The target was an HMA (heavy-metal-associated) domain-containing protein from Pseudomonadota. Its site consisted of one face of a helix and the exposed edge of a neighboring strand, and the binder was a 124-residue nanobody.

Target sequence: MLRFHIPNMSCGGCAQSVTRALLKVDPQAQIETDPLTREVRVRSTLDASALRNVLSEAGYPDQR

Starting nanobody: QVQLQESGGGLVQAGGSLRLSCTTSGFTFNTGAMSWFRQAPGEEREFVGAIRLSDGRTDYADSVKGRFTISRDNAKNTFYLQMNSLKTEDTAVYYCAKANVFELGYSDEFVNYWGQGTQVTVSS

Modelled complex:
């Protein structure tokens, strides 16, 4: 699974928005979010660069 | 294809215990969550608890915390809900659910597969 740290994902509603954004581009993605740690883990057919772009466009850019 | 089947429901006196089973078929579940929901007559479906499939972390609704425990048996492809210290307000149809997503809101909008449900009745 690819792992992202999302500083803006501070609550459950934020985690749901992240989840919806990722599912929009890959409806079969496997996604785990944790707003307490700000971590997102994704298994997808898309690569990390594509997923980072989706996250950034949704307002949830990852921190390397 | 994923199939979920609940079992173990029944009639129990208040203060008693039941263990529900959710038998799965289709694939090995390595990501997302297995969850339990319940629905009493005339009520909206409510979250009971979940187990994150990647590492086995569990979380529970406040109303059942300390009384209910989720566990899994990977060899049997089965998840369990151990319900202790049952109360009459625990009376409901209990559903197991699989989601490809794990998130702390536990919204049923992300559920991919539902079981058919098993009735639990707690009498006084």
């Amino acid at each position: 699974m690819l792992r992202f740290h999302i500083p803006n994902m501070s609550c459950g509603g934020c985690a749901q928005s992240v989840t919806r954004a990722l599912l929009k581009v890959d409806p079969q993605a496997q996604i785990e979010t944790d707003p307490l740690t700000r971590e997102v883990r994704v298994r997808s057919t898309l690569d990390a660069s594509a997923l980072r772009n989706v996250l950034s466009e949704a307002g949830y850019p990852d921190q390397r | 294809q994923v199939q979920l089947q609940e079992s173990g429901g029944g009639l129990v006196q208040a203060g008693g215990s039941l263990r529900l089973s959710c038998t799965t078929s289709g694939f090995t579940f390595n990501t997302g969550a297995m969850s339990w929901f319940r629905q009493a007559p005339g009520e909206e479906r409510e979250f009971v608890g979940a187990i994150r499939l990647s590492d086995g972390r569990t979380d529970y609704a406040d109303s059942v915390k300390g009384r209910f425990t989720i566990s899994r048996d990977n060899a049997k492809n089965t998840f369990y809900l151990q319900m202790n210290s049952l109360k009459t307000e625990d009376t409901a149809v209990y559903y197991c659910a699989k989601a490809n997503v794990f998130e702390l809101g536990y919204s049923d909008e992300f559920v991919n597969y539902w079981g058919q449900g098993t009735q639990v009745t707690v009498s006084s």

All structures and binding effects described here were computed, and none was checked by experiment. Residues are numbered sequentially along each chain, not by an antibody scheme.

In the starting model, the backbone of CDR3 residues Asn100 and Phe102 paired with the target strand at Ile31 and Thr33. The binder's Val101 and Phe110 covered Thr19 and Leu23 on the target helix, while CDR1 and CDR2 met side chains along the strand. Each mutant was made from the best design so far, called the template, and compared with it.

## Mutant 1: T31G/G105R/E109V

T31G/G105R/E109V scored below the starting template. The binder's Thr31 had touched target Met1 and hydrogen-bonded to Gln30, its Glu109 had formed a salt bridge with target Arg20, and its Gly105 had only grazed target Gln16. Losing the two polar interactions may have hurt, but the mutant could not be placed reliably, and no swap could be singled out.

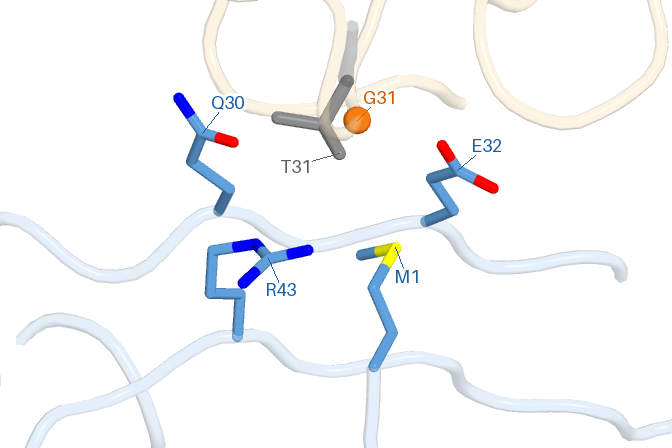
T31G, with the old residue in gray, the new one in orange, and target Met1, Gln30, Glu32 and Arg43 in blue. Here and below, any dashes link polar atoms that lie close in one sampled model; only those that persist from model to model count as bonds in the text.

## Mutant 2: T31Q/N100I/L104I

Predicted binding was reduced by T31Q/N100I/L104I. In the template, Thr31 and Asn100 both lay against target Gln30, and Leu104 rested on target Pro35. A branched, nonpolar isoleucine may have fitted poorly beside that glutamine, though the uncertain model left the cause open.

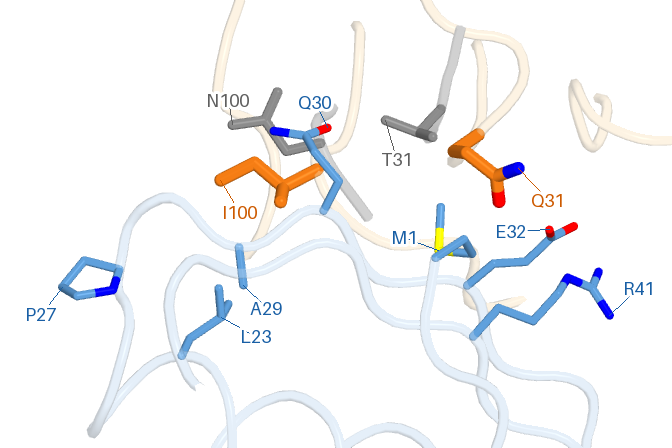
N100I and T31Q, with target residues including Met1, Ala29, Gln30 and Glu32.

## Mutant 3: S54K/N100D/G105F

S54K/N100D/G105F was predicted to destabilize the complex. It removed the Ser54 hydroxyl that had bonded to target Glu32, put a charge on the binder's strand-pairing position 100, and added a ring near target Gln16. No dependable binding geometry emerged to distinguish these effects.

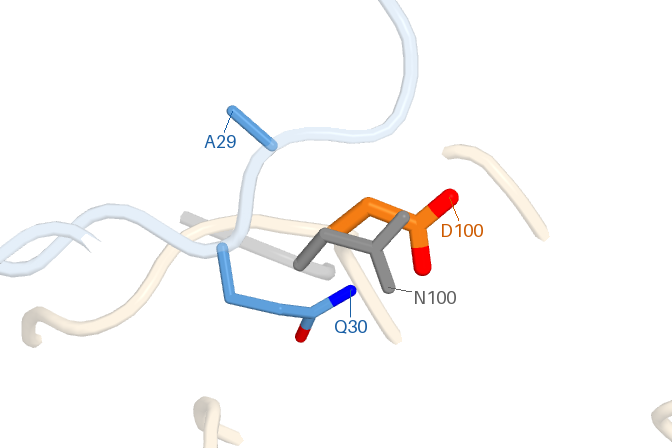
N100D beside target Ala29 and Gln30, with the mutant laid onto the template's pose.

## Mutant 4: F29Y

The CDR1 swap F29Y scored above the starting design and became the template. Phe29 had made no consistent target contact, whereas Tyr29 lay against target Gln30 and Arg43, and the binder's Thr31 stopped packing against that glutamine. The added hydroxyl probably made the ring a better partner for these polar side chains.

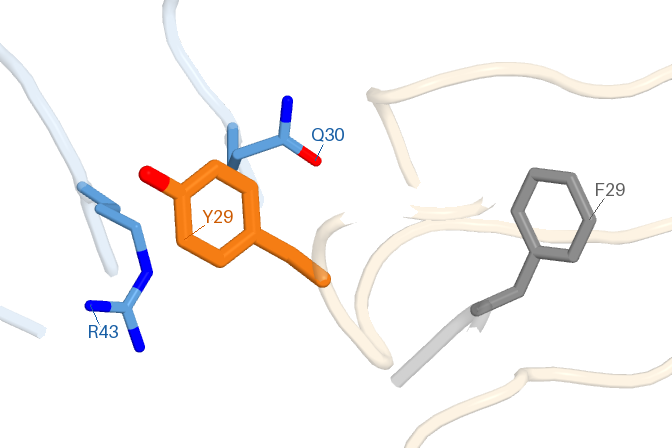
F29Y beside target Gln30 and Arg43, with the old binder laid onto the new pose.

## Mutant 5: Y29H

With Y29H, predicted binding was reduced. Histidine reached the same target residues, Gln30 and Arg43, and the binder's Thr31 regained its packing on Gln30. The contacts alone did not explain the loss, although the smaller ring may have covered this surface less well.

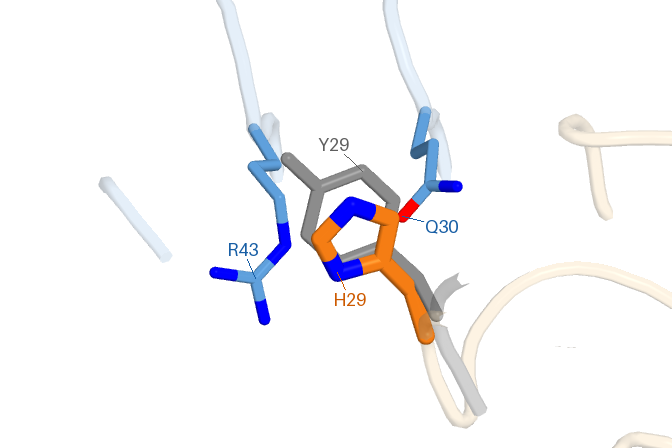
Y29H next to target Gln30 and Arg43.

## Mutant 6: F110Y

F110Y scored far below the template. Phe110 had nestled among Gln16, Thr19, Arg20 and Leu23 on the target helix, and the mutant had no well-defined position on the target. A hydroxyl needs both room and a hydrogen-bond partner, which this patch may not have offered.

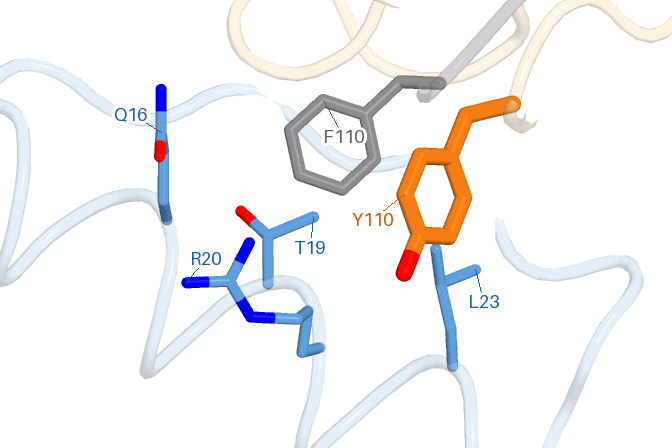
F110Y among target Gln16, Thr19, Arg20 and Leu23.

## Mutant 7: K98Y

K98Y was predicted to destabilize the complex severely. Lys98, at the base of CDR3, had only brushed target Gln30, so lost contacts could not account for the drop. A bulky ring might have disturbed the loop's shape, but the model was too uncertain to tell.

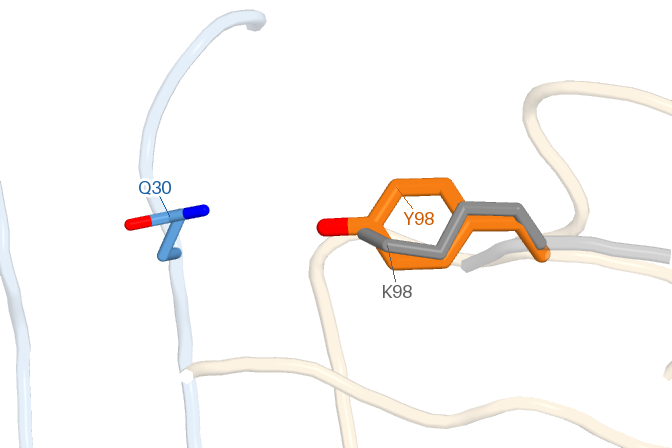
K98Y near target Gln30.

## Mutant 8: Y29E/K98S/E103H

For Y29E/K98S/E103H, predicted binding was greatly reduced. The mutant gave up the tyrosine on target Gln30 and Arg43, the lysine at the base of CDR3, and the glutamate that had hydrogen-bonded to target Gln16. It could not be positioned with confidence, and each swap's share remained unknown.

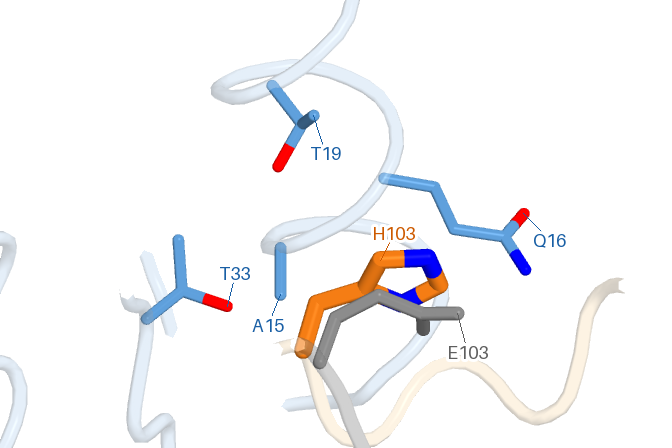
E103H with target Ala15, Gln16, Thr19 and Thr33.

## Mutant 9: F110N

F110N sharply reduced predicted binding, and no reliable arrangement of the complex was found. A small amide presumably could not replace the phenyl ring against target Thr19, Arg20 and Leu23. Together with F110Y, this suggested that the helix favored a large, wholly nonpolar side chain here.

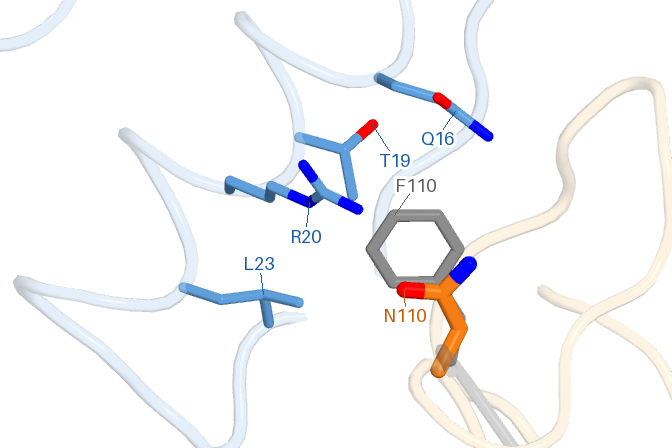
F110N among target Gln16, Thr19, Arg20 and Leu23.

## Mutant 10: N100T/F102R/S107Q

N100T/F102R/S107Q scored far below the template. The binder's Ser107 had scarcely met target Gln16, but Asn100 and Phe102 had supplied the backbone bonds to the target strand. Side chains influence whether a backbone can hold such a pairing, so it may have been disrupted, though the mutant's uncertain placement left this unconfirmed.

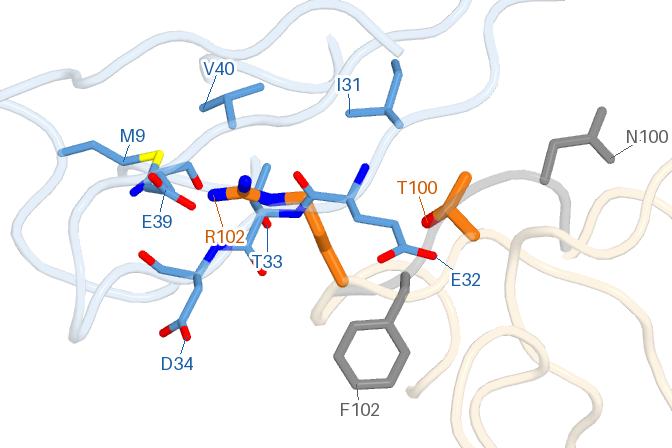
N100T and F102R along target Ile31, Glu32, Thr33 and Asp34, with the mutant laid onto the template's pose.

## Mutant 11: E103P

E103P improved predicted binding and joined F29Y in the template. Glu103 had hydrogen-bonded to target Gln16, while proline only skimmed target Thr33. The binder's Phe102 and Leu104 also lost their packing on target Glu32 and Pro35, respectively. The gain may have come from proline stiffening the loop beside the paired backbone, or from less repulsion, since binder Arg52 no longer sat near target Arg41.

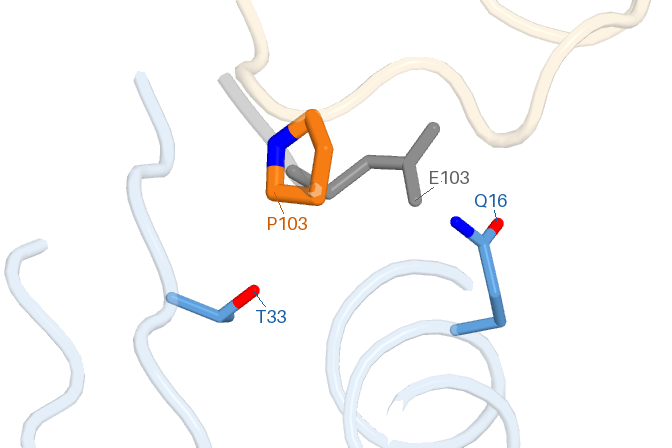
E103P with target Gln16 and Thr33.

## Mutant 12: Y29D

Y29D was predicted to destabilize the complex. In the current template, Tyr29 lay against target Gln30 and Arg43 and hydrogen-bonded to the arginine. Aspartate instead made a hydrogen bond to Gln30 and a salt bridge with Arg43. Charge pairing apparently did not make up for the broad surface of the ring.

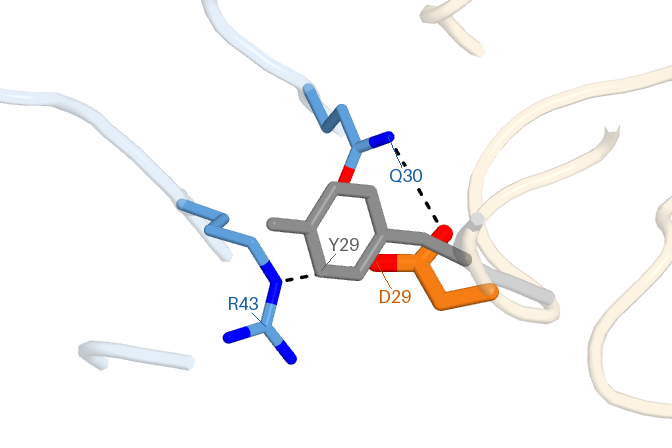
Y29D beside target Gln30 and Arg43.

## Mutant 13: G105L

G105L scored below the template. Glycine had made little contact with target Gln16, whereas leucine pressed against Gly12, Ala15 and Gln16 of the target. The added contact did not explain the result; leucine may have crowded the helix or strained the loop.

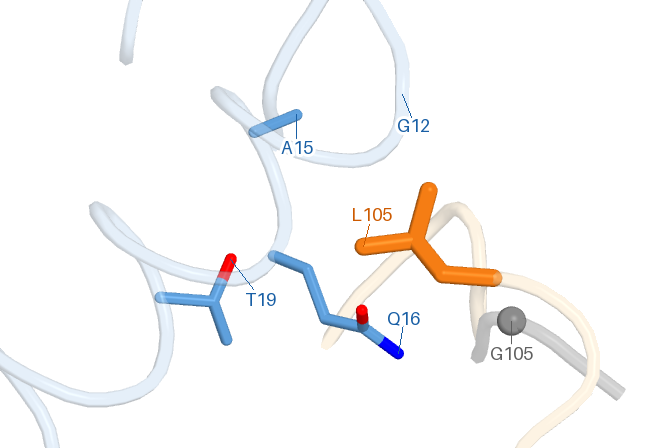
G105L with target Gly12, Ala15, Gln16 and Thr19.

## Mutant 14: S54R

The CDR2 swap S54R was predicted to stabilize the complex and was carried forward. Ser54 by now had only marginal contact with target Glu32, while arginine formed a salt bridge with it and lay against target Arg41. These gains seemingly outweighed the closeness of two positive charges and the loss of packing between binder Val101 and target Leu23.

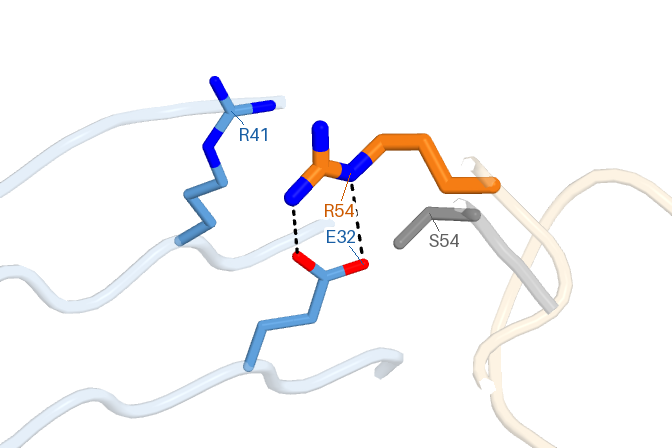
S54R beside target Glu32 and Arg41.

## Mutant 15: R54S/R57S/G105N

Predicted binding was improved by R54S/R57S/G105N, which became the template and undid the previous swap. The arginines' salt bridges to target Glu32 and Asp34 disappeared, and neither serine held a lasting contact. Asn105 rested on target Gln16, where glycine had been making a backbone hydrogen bond.

Contacts also shifted nearby. Target Glu32 lost its packing with binder Arg52 but gained packing with Thr31 and a hydrogen bond from the Gly32 backbone, both in CDR1. Thr31 lost its hydrogen bond to target Gln30, and Arg52 again approached target Arg41. Smaller CDR2 side chains may have let CDR1 settle onto the strand, but no single swap could be credited.

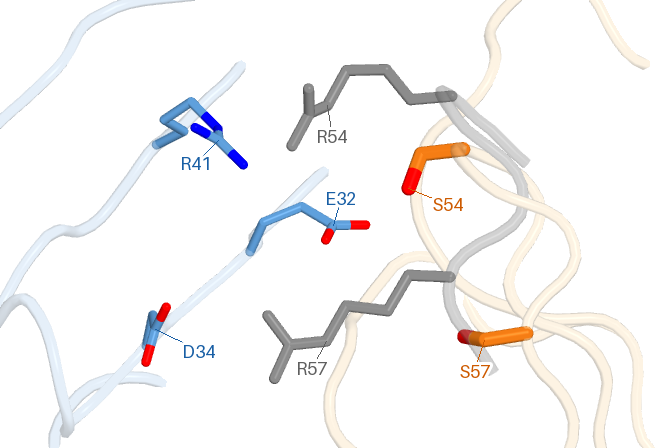
R54S and R57S with target Glu32, Asp34 and Arg41.

## Mutant 16: G32N

G32N scored far below the template. Gly32 had bonded through its backbone to target Glu32. Asparagine instead lay against target Gln30 and Glu32 and hydrogen-bonded to Gln30 and the Ile31 backbone. The binder's Asn30 and Phe110 gained contacts with target Gln28 and Gln16, respectively, but its Tyr29 lost packing on target Gln30, as did its Thr31 on both Gln30 and Glu32. The new side chain probably displaced its CDR1 neighbors from more useful positions.

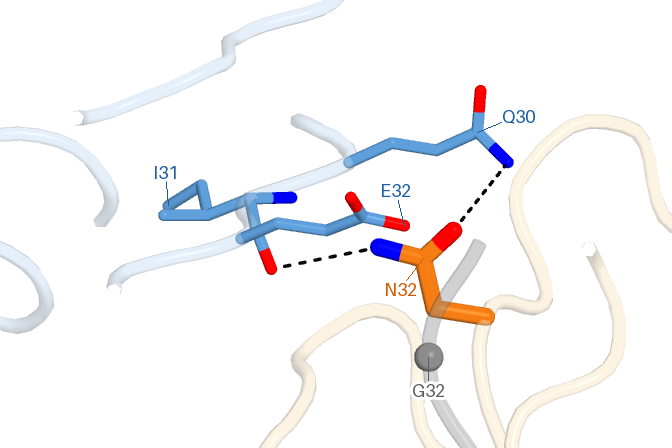
G32N along target Gln30, Ile31 and Glu32.

## The best design and the target's preferences

Mutant 15 was the best design overall. It carried F29Y/R57S/E103P/G105N, scored far above the start, and had a confidently predicted interface.

Final sequence: QVQLQESGGGLVQAGGSLRLSCTTSGFTYNTGAMSWFRQAPGEEREFVGAIRLSDGSTDYADSVKGRFTISRDNAKNTFYLQMNSLKTEDTAVYYCAKANVFPLNYSDEFVNYWGQGTQVTVSS

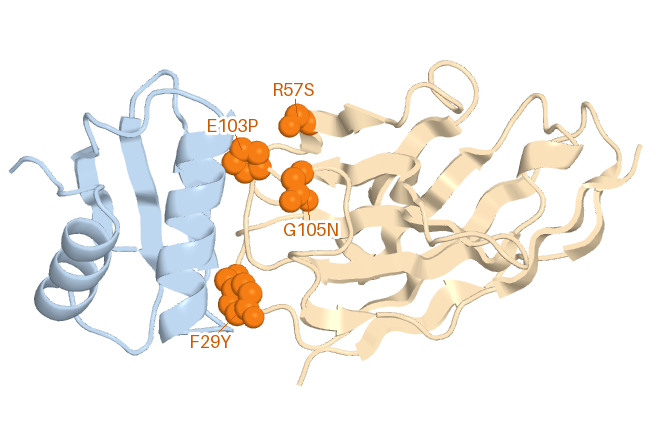
The whole final complex, with the target in pale blue, the binder in pale orange, and side chains that differ from the start as orange spheres.

The predictions favored a binder that held the strand edge and the helix together. On the strand, binder Asn100 and Phe102 paired their backbone with target Ile31 and Thr33, and proline was preferred to glutamate at the following position. On the helix, nonpolar Val101 and Phe110 of the binder covered target Thr19 and Leu23, with acidic Glu109 meeting target Arg20. In CDR1, the models favored tyrosine at 29, against target Gln30, and glycine at 32, close to target Glu32. Serines at binder positions 54 and 57 and asparagine at 105 were supported only as a set, but they showed that those two arginines were dispensable.

The predictions argued against polar groups at binder position 110, smaller side chains at 29, tyrosine at 98, leucine at 105 and asparagine at 32. Swaps at 31, 100, 102 and 109 appeared only in losing combinations, which made them suspect without isolating their cost. Extra contacts and salt bridges were an unreliable guide to predicted binding.